# Designing a minibinder for a bacterial helix-turn-helix domain-containing protein

Target sequence: MHLQKNVKYLLKKYSTTTTGLSKKSGVPQPTLFRWENGQYKEPKISTVEKLASWAGYDANTLLNNDLEAIDNINNDLDELVLDNNVNLSNKIKLDGEQIPVISWVAAGSFTDVQTVLKDTEVLEWLPPMKKAGKNGYGLIVTGTSMLPKFEPGDRIYVNPDYPVFDLKTNDLVIVSCAGDTQATFKRLIIEDGEEKYLEPLNTKWPEQIIKLTEECKLVGKVVGMHREF

Starting binder: GNEAIQAEAREILRRFRKSVRESVPDPQAERRERLLQAMQRNYLLIMNPQVSEEYKEEILQRMRKMLPLAEKLEEVMNQ

In silico complex, binder last:
């Protein structure tokens, strides 16, 4: 149990007293004083949680792990990560002819291919596809909603920079909606009056009409497919 | 050569992911993802055929520095 050492460490870290720490955390000052001096047997978890939550740790970590050691290691890691990012941004020159295949999760938060290449695993590389543009990426079809045209295992090419204004009915699109962890693949339908909705190509799919709410974004246009037998 | 660099990077990524997932708790999920993404980014550059072998070696050296810290963090968190 590391509670005593950790309370002393937090007082030093924030250049404060048990009175000051009490005001910040909501833990009574006499309780912090007893913890600082090792005058406790079984600290109440709800009270430890107050200090831990305020300080940015979970209660178990505050009780059972050496916070100073953890923070020192994390500071060294943060410094190496920062130095790593600066060196990468100064030296990266990628030829964008090949098309990286990424996960559906990465597609849901996509900003540009250079950022995605820094932040996600490239599953494989596809042959060049000019229509995919400079930020083009690939996805691997995993579901059956786009049958019979797209089968699980098919690779699709996405242009994330395709102008939304130029999208038309029957275009194949990648959509990201708030609350979803992954992007999805559907056909775009634009009705008279510019109402937009999505539908699967699979006529047996349970949900045949998916309203494109304001919480959803059209993330890219599917511009090609690659299939090997 | 390039195959040796890629093999070492793959093993470092595997060990780093394990250590970070076992040592960074849920209240720090954003930090956990940031660490995983930084190492994954390095791995992706090493696997990119358009990146020079010299630059891949520089990236690998940084991965070599990051891995022991993640493993030490796991050790401290697990006693």
């Amino acid at each position: 149990m590391h509670l005593q050492k950790n309370v002393k460490y937090l007082l030093k870290k924030y250049s404060t007293t048990t009175t000051g720490l009490s005001k910040k955390s909501g833990v009574p000052q006499p309780t912090l004083f007893r913890w600082e001096n090792g005058q406790y047997k079984e600290p109440k978890i709800s009270t430890v949680e107050k200090l831990a939550s305020w300080a940015g740790y979970d209660a178990n970590t505050l009780l059972n792990n050496d916070l100073e050691a953890i923070d020192n290691i994390n500071n060294d890691l943060d410094e190496l990560v920062l130095d790593n990012n600066v060196n990468l941004s100064n030296k990266i020159k990628l030829d964008g002819e090949q098309i990286p295949v990424i996960s559906w999760v990465a597609a849901g938060s996509f900003t540009d291919v250079q950022t995605v290449l820094k932040d996600t695993e490239v599953l494989e590389w596809l042959p060049p596809m000019k229509k995919a543009g400079k930020n083009g990426y690939g996805l691997i079809v995993t579901g059956t909603s786009m049958l019979p045209k797209f089968e699980p295992g098919d690779r699709i090419y996405v242009n994330p920079d395709y102008p939304v204004f130029d999208l038309k009915t029957n275009d194949l699109v990648i959509v990201s909606c708030a609350g979803d962890t992954q992007a999805t693949f559907k056909r775009l339908i634009i009705e008279d009056g510019e109402e937009k909705y999505l539908e699967p190509l699979n006529t047996k799919w349970p949900e045949q009409i998916i309203k494109l709410t304001e919480e959803c974004k059209l993330v890219g246009k599917v511009v090609g497919m690659h299939r090997e037998f | 050569g390039n195959e040796a660099i890629q093999a070492e990077a793959r093993e470092i990524l595997r060990r780093f992911r394990k250590s970070v997932r076992e040592s960074v708790p849920d209240p720090q999920a954003e930090r956990r993802e940031r660490l995983l993404q930084a190492m994954q980014r390095n791995y992706l550059l090493i696997m990119n055929p358009q990146v020079s072998e010299e630059y891949k070696e520089e990236i690998l050296q940084r991965m070599r520095k990051m891995l022991p810290l993640a493993e030490k963090l796991e050790e401290v968190m697990n006693q």

All structures and binding outcomes here are computed estimates, and none has been measured.

## Helix 2 and its neighboring helices

What happens with R17N in binder helix 1 and M66Y in helix 3?

Prediction: The variant comes out level with its parent, the starting design. Neither residue at 17 holds a steady contact. Met66 rests against the target's Leu80, while the larger Tyr66 also reaches Leu77 and Glu79 and hydrogen-bonds to Asp83. Losses elsewhere, including binder Arg34's salt bridge to target Asp78, may offset this. The parent stays.

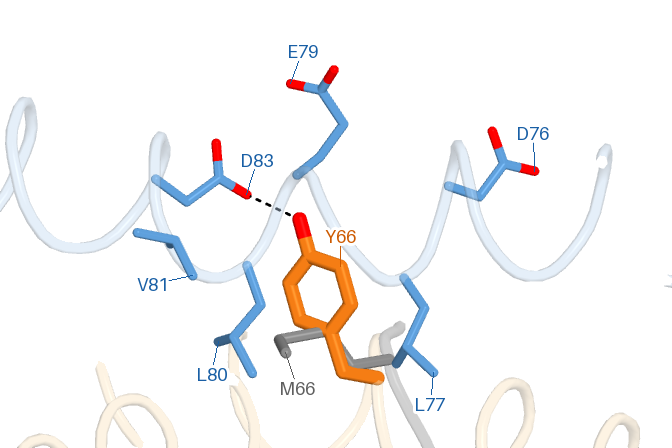
M66Y near target Leu77, Glu79, Leu80 and Asp83, with the old side chain gray, the new one orange and target residues blue. The close-ups each come from a single predicted structure, whose polar contacts are dashed; the description keeps to bonds found in a majority of the models.

How do R41K and L44A, both in helix 2, fare?

Prediction: The calculation has no real preference, so neither is kept. Lys41 lies against target Leu88 as arginine does, preserving a long, positive side chain. Leu44 only grazes target Leu117 and Val122, whereas Ala44 meets Trp125, suggesting that leucine's bulk is dispensable.

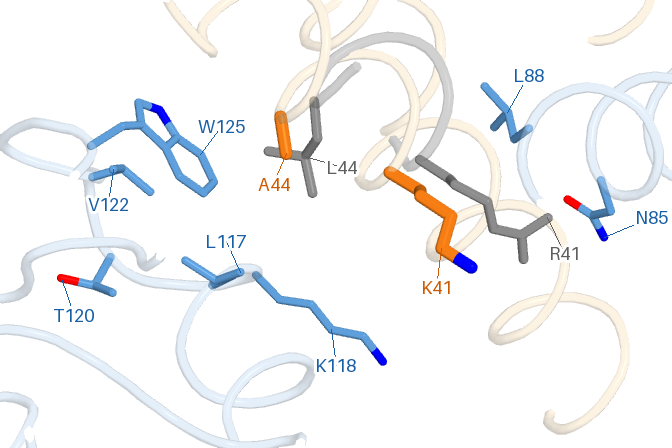
R41K and L44A with target Leu88, Leu117, Val122 and Trp125.

What about R31H and L44Y, in the same helix?

Prediction: This pair also ties with the parent, which is retained. His31 still touches target Asn74 but loses arginine's hydrogen bonds to it, and the salt bridge to Asp78 becomes a hydrogen bond. Tyr44 spreads over target Trp125, Leu126 and Pro127 and hydrogen-bonds to Glu228. The two mutations may cancel, or both may matter little.

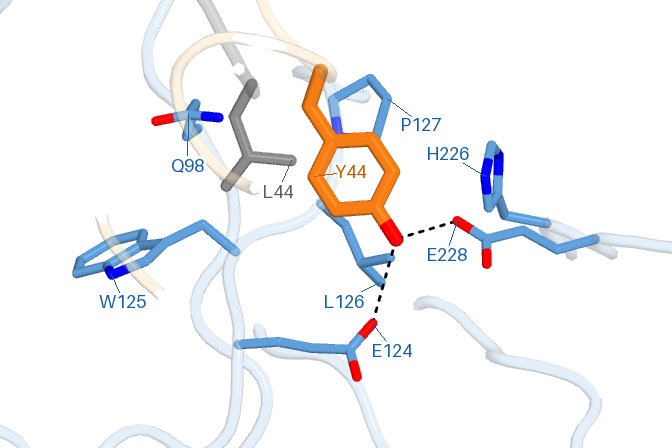
L44Y with target Trp125, Leu126, Pro127 and Glu228.

## Helix 3 and the loop before helix 2

Can helix 3 take L69A together with A70L?

Prediction: The variant is strongly disfavored by the calculation and is dropped. In the parent, Leu69 sits against target Asp76 and Leu77, which Ala70 only brushes. The variant has no reliable modelled placement. Shrinking 69 may remove hydrophobic support, or enlarging 70 may crowd the helix.

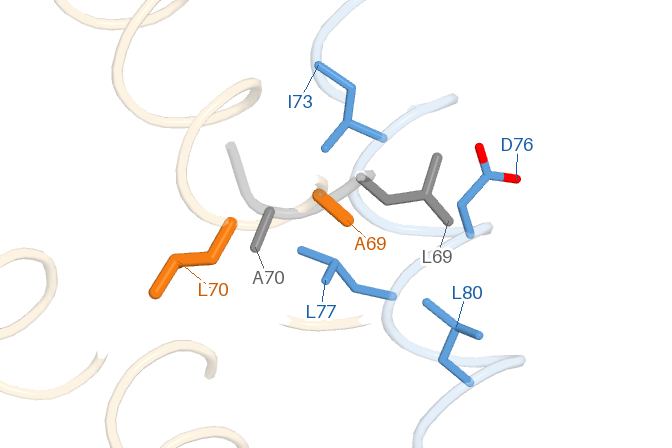
L69A and A70L with target Ile73, Asp76, Leu77 and Leu80.

What follows from P25E, in the loop, and Q40A, in helix 2?

Prediction: The variant comes out ahead and becomes the parent. Ala40 settles against target Leu117, whereas Gln40 only skims Lys118. Glu25 makes fuller contact with target Asp58 than proline does, although this brings two negative charges together. Closer packing may help, but neither mutation can be credited alone.

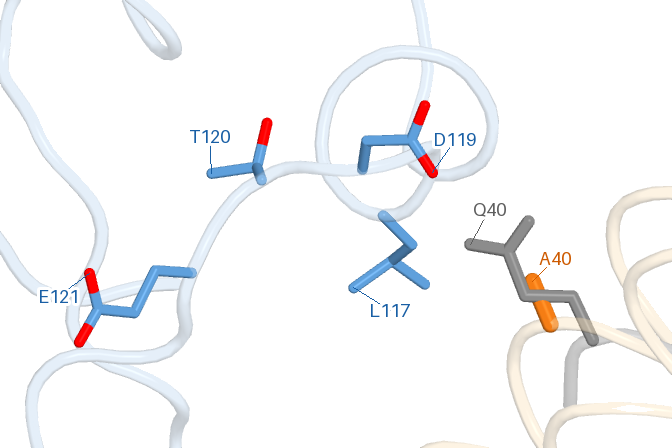
Q40A with target Leu117, Asp119, Thr120 and Glu121.

## Helix 2 and the flanking positions

How does this parent respond to A40Q and R41E?

Prediction: The pair falls behind in the prediction and is not kept. Gln40 maintains the contact with target Leu117 and adds a backbone hydrogen bond to it. Glu41, however, hardly reaches target Asn85 and Leu88, losing arginine's packing against the latter. The shorter, oppositely charged side chain at 41 is the likelier cause.

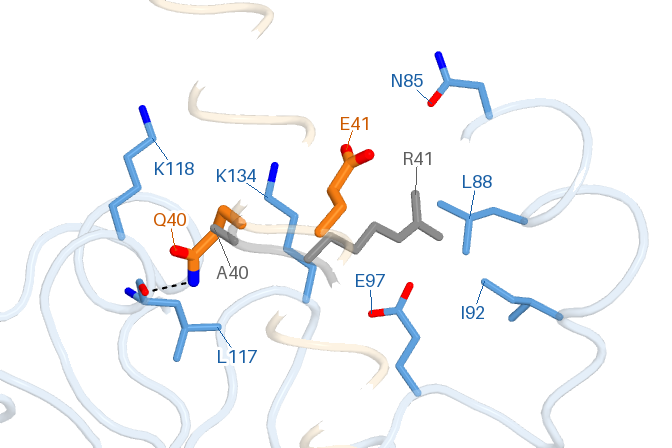
A40Q and R41E with target Asn85, Leu88, Leu117 and Lys118.

What if F16M in helix 1 joins E33D and N42G in helix 2?

Prediction: The calculation heavily disfavors the trio, and the parent stands. Phe16 and Glu33 lose only faint contacts, with target Leu77 and Gln114 respectively. Gly42 gives up asparagine's hydrogen bond to target Asn84. Glycine also tends to destabilize helices, making N42G a plausible but unproven culprit.

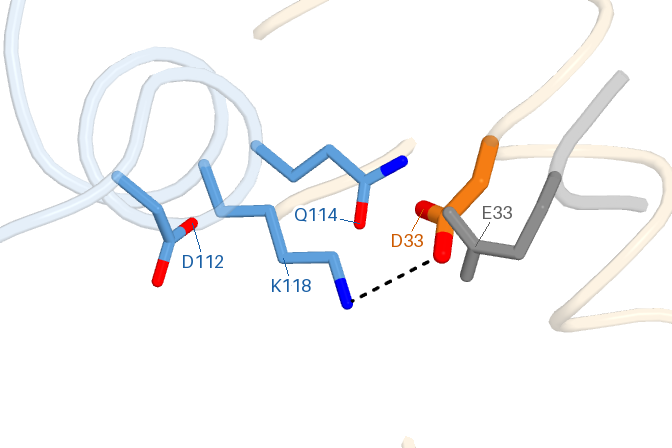
E33D with target Asp112, Gln114 and Lys118.

Where do E33Q in helix 2 and E58D in helix 3 leave the design?

Prediction: It comes out about even, so the parent remains. Position 33 trades a glancing contact with target Gln114 for one with Phe110. Binder Asp58 keeps glutamate's salt bridge to target Lys91, suggesting that a shorter acid serves here too.

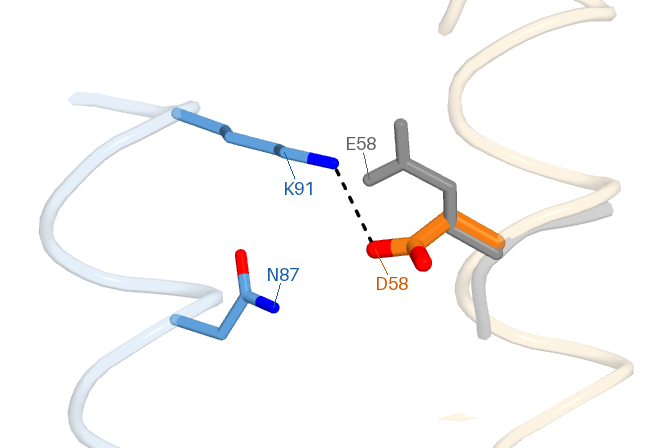
E58D with target Asn87 and Lys91.

How do R31L and R41E fare alongside Q50H, in the loop after helix 2?

Prediction: The variant lands far behind and is discarded. Leu31 touches target Ile73 and Asn74 but cannot replace arginine's salt bridge to Asp78. Glu41 loses hold of target Leu88, while His50 meets Gly96 where glutamine has no steady partner. The binder shifts position, perhaps because two positive side chains are lost on an acidic target surface.

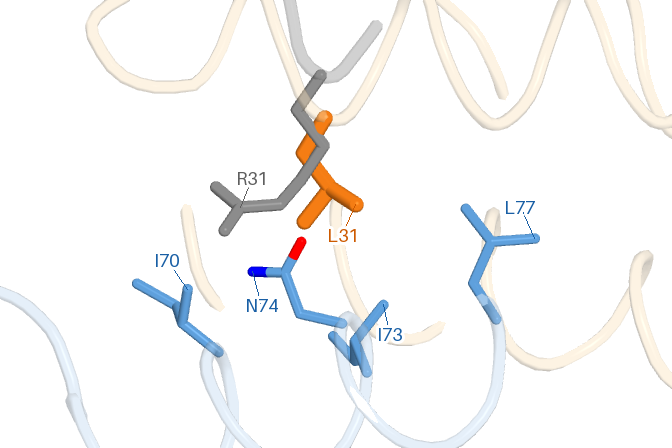
R31L with target Ile70, Ile73, Asn74 and Leu77, the parent overlaid on the variant's pose.

## Helix 3 and the target surface beneath it

What comes of Q28Y, in the loop before helix 2, with R62K in helix 3?

Prediction: The variant is disfavored and set aside. Both residues at 28 make only slight contact around target Tyr57. Arg62 hydrogen-bonds to target Asn84 and Asn87; Lys62 loses both bonds, though it still touches Asn84 and forms a salt bridge to Asp83. Arginine's branched tip may suit this polar cluster better.

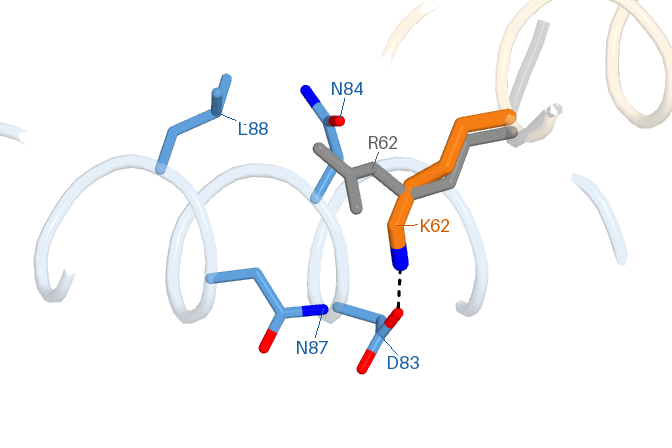
R62K with target Asp83, Asn84, Asn87 and Leu88.

How does helix 3 respond to E58K and K65Y?

Prediction: This pair trails the parent by a wide margin and is dropped. Tyr65 covers target Leu80, as lysine does. At 58, a salt bridge with target Lys91 gives way to two positive charges side by side, so repulsion is a likely contributor.

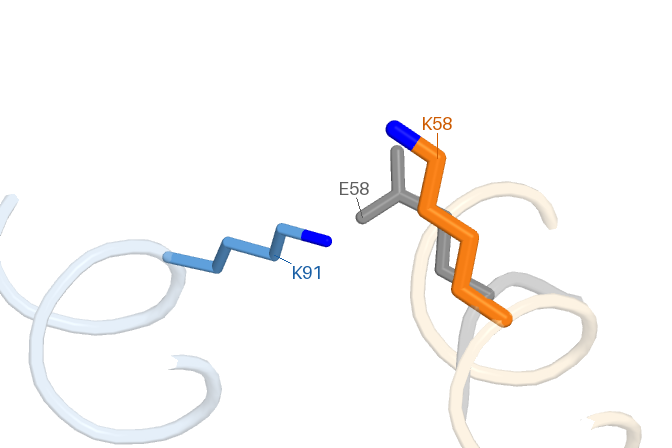
E58K with target Lys91.

What about L69E and V76I, farther along helix 3?

Prediction: The calculation strongly disfavors them, leaving the parent in place. The variant has no trustworthy modelled pose to inspect. Val76 lies against target Ile70, and isoleucine is a modest enlargement. Glutamate at 69 is more drastic, putting a negative charge where leucine meets target Asp76 and Leu77, which makes it the stronger suspect.

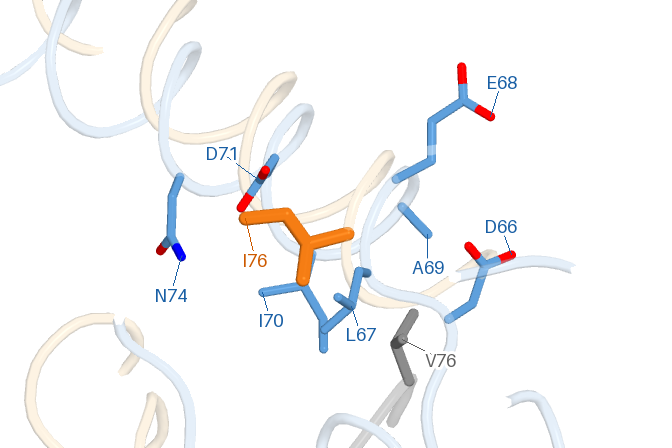
V76I with target Ala69, Ile70 and Asn74, the variant overlaid on the parent's pose.

What do Y55L and E58N do near the start of helix 3?

Prediction: They come out behind and are not adopted. Leu55 preserves tyrosine's contact with target Lys91. Neutral Asn58 loses the salt bridge to that lysine and scarcely reaches target Asn87, again suggesting a preference for an acid at 58.

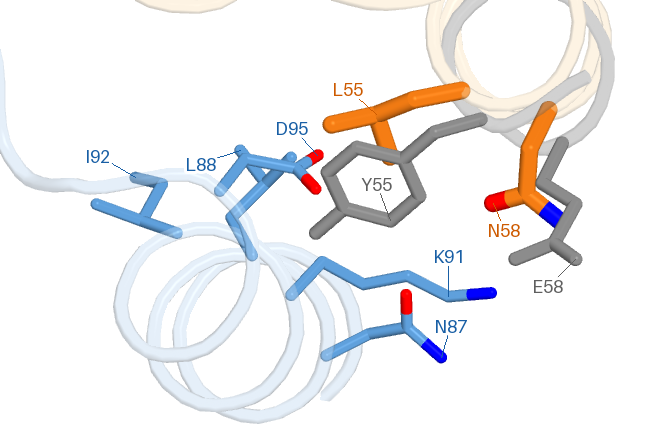
Y55L and E58N with target Asn87, Leu88, Lys91 and Ile92.

How does L36H in helix 2 combine with Y55R and E58L?

Prediction: The variant is sharply disfavored, and the parent carries on. His36 gains a contact with target Val113 that leucine lacks. Arg55 leaves target Lys91 for Ile92 and Leu94, hydrogen-bonding to the Ile92 backbone, and Leu58 trades its predecessor's salt bridge for contact with Ile92. The binder moves, possibly because this region turns from negative to positive near Lys91.

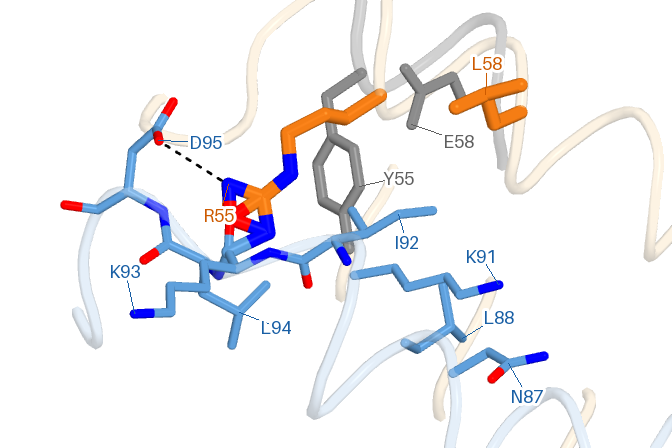
Y55R and E58L with target Lys91, Ile92 and Leu94.

What results from A40Q in helix 2 with Y55E and V76I in helix 3?

Prediction: The calculation favors this variant, and all three mutations are kept. Gln40 only brushes target Leu117 and Lys118, loosening alanine's contact. Glu55 rests against target Ile92 instead of Lys91. Ile76 retains valine's contact with target Ile70 and its backbone hydrogen bond to Asn65. Elsewhere, binder Arg62 gains a salt bridge to target Asp83, while binder Glu58 loses its bridge to Lys91. These contacts do not clearly explain the gain.

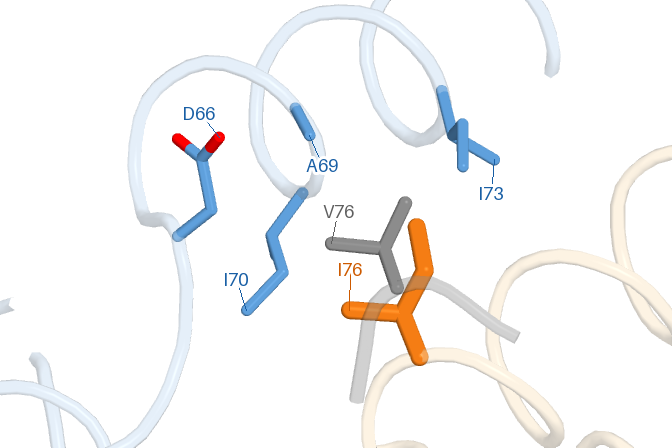
V76I with target Asp66, Ala69, Ile70 and Ile73.

## The whole interface

This last variant is the best design, far ahead of the start in the prediction. It carries P25E, Y55E and V76I, with position 40 back to glutamine.

Final binder: GNEAIQAEAREILRRFRKSVRESVEDPQAERRERLLQAMQRNYLLIMNPQVSEEEKEEILQRMRKMLPLAEKLEEIMNQ

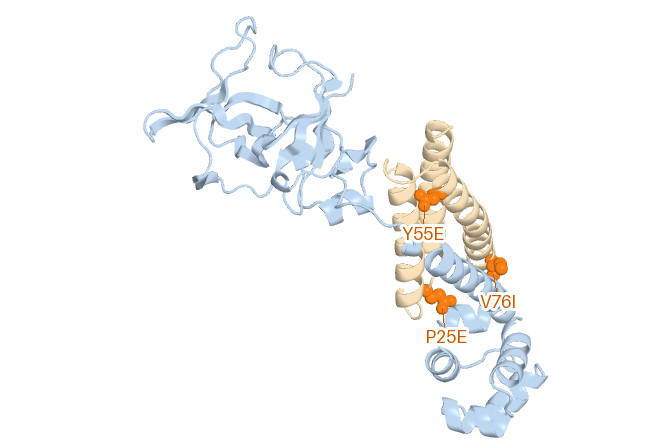
The final complex, with the target pale blue, the binder pale orange and side chains that differ from the start as orange spheres.

The predictions favor a hydrophobic stripe along binder helices 2 and 3. Binder Leu35, Ala38, Met66, Leu69, Leu73 and Ile76 cover target Ile70, Leu77, Leu80 and Val81, while binder Leu45 and Ile59 meet target Leu88 and Ile92. Leu69 looks especially important, although it is never mutated alone.

Around this stripe, the calculation favors binder Arg62 beside target Asp83 and Asn84, binder Asn42 hydrogen-bonding to Asn84, and a long, positive side chain at 41. Binder Arg31 pairs with target Asp78, though a variant with histidine there holds level. An acid is preferred at binder position 58, even though the best design lacks its salt bridge. Position 44 tolerates both small and large side chains.

Judging from these combined mutations, the substitutions to avoid in the binder are alanine or glutamate at 69, glycine at 42, glutamate at 41, and neutral or positive residues at 58.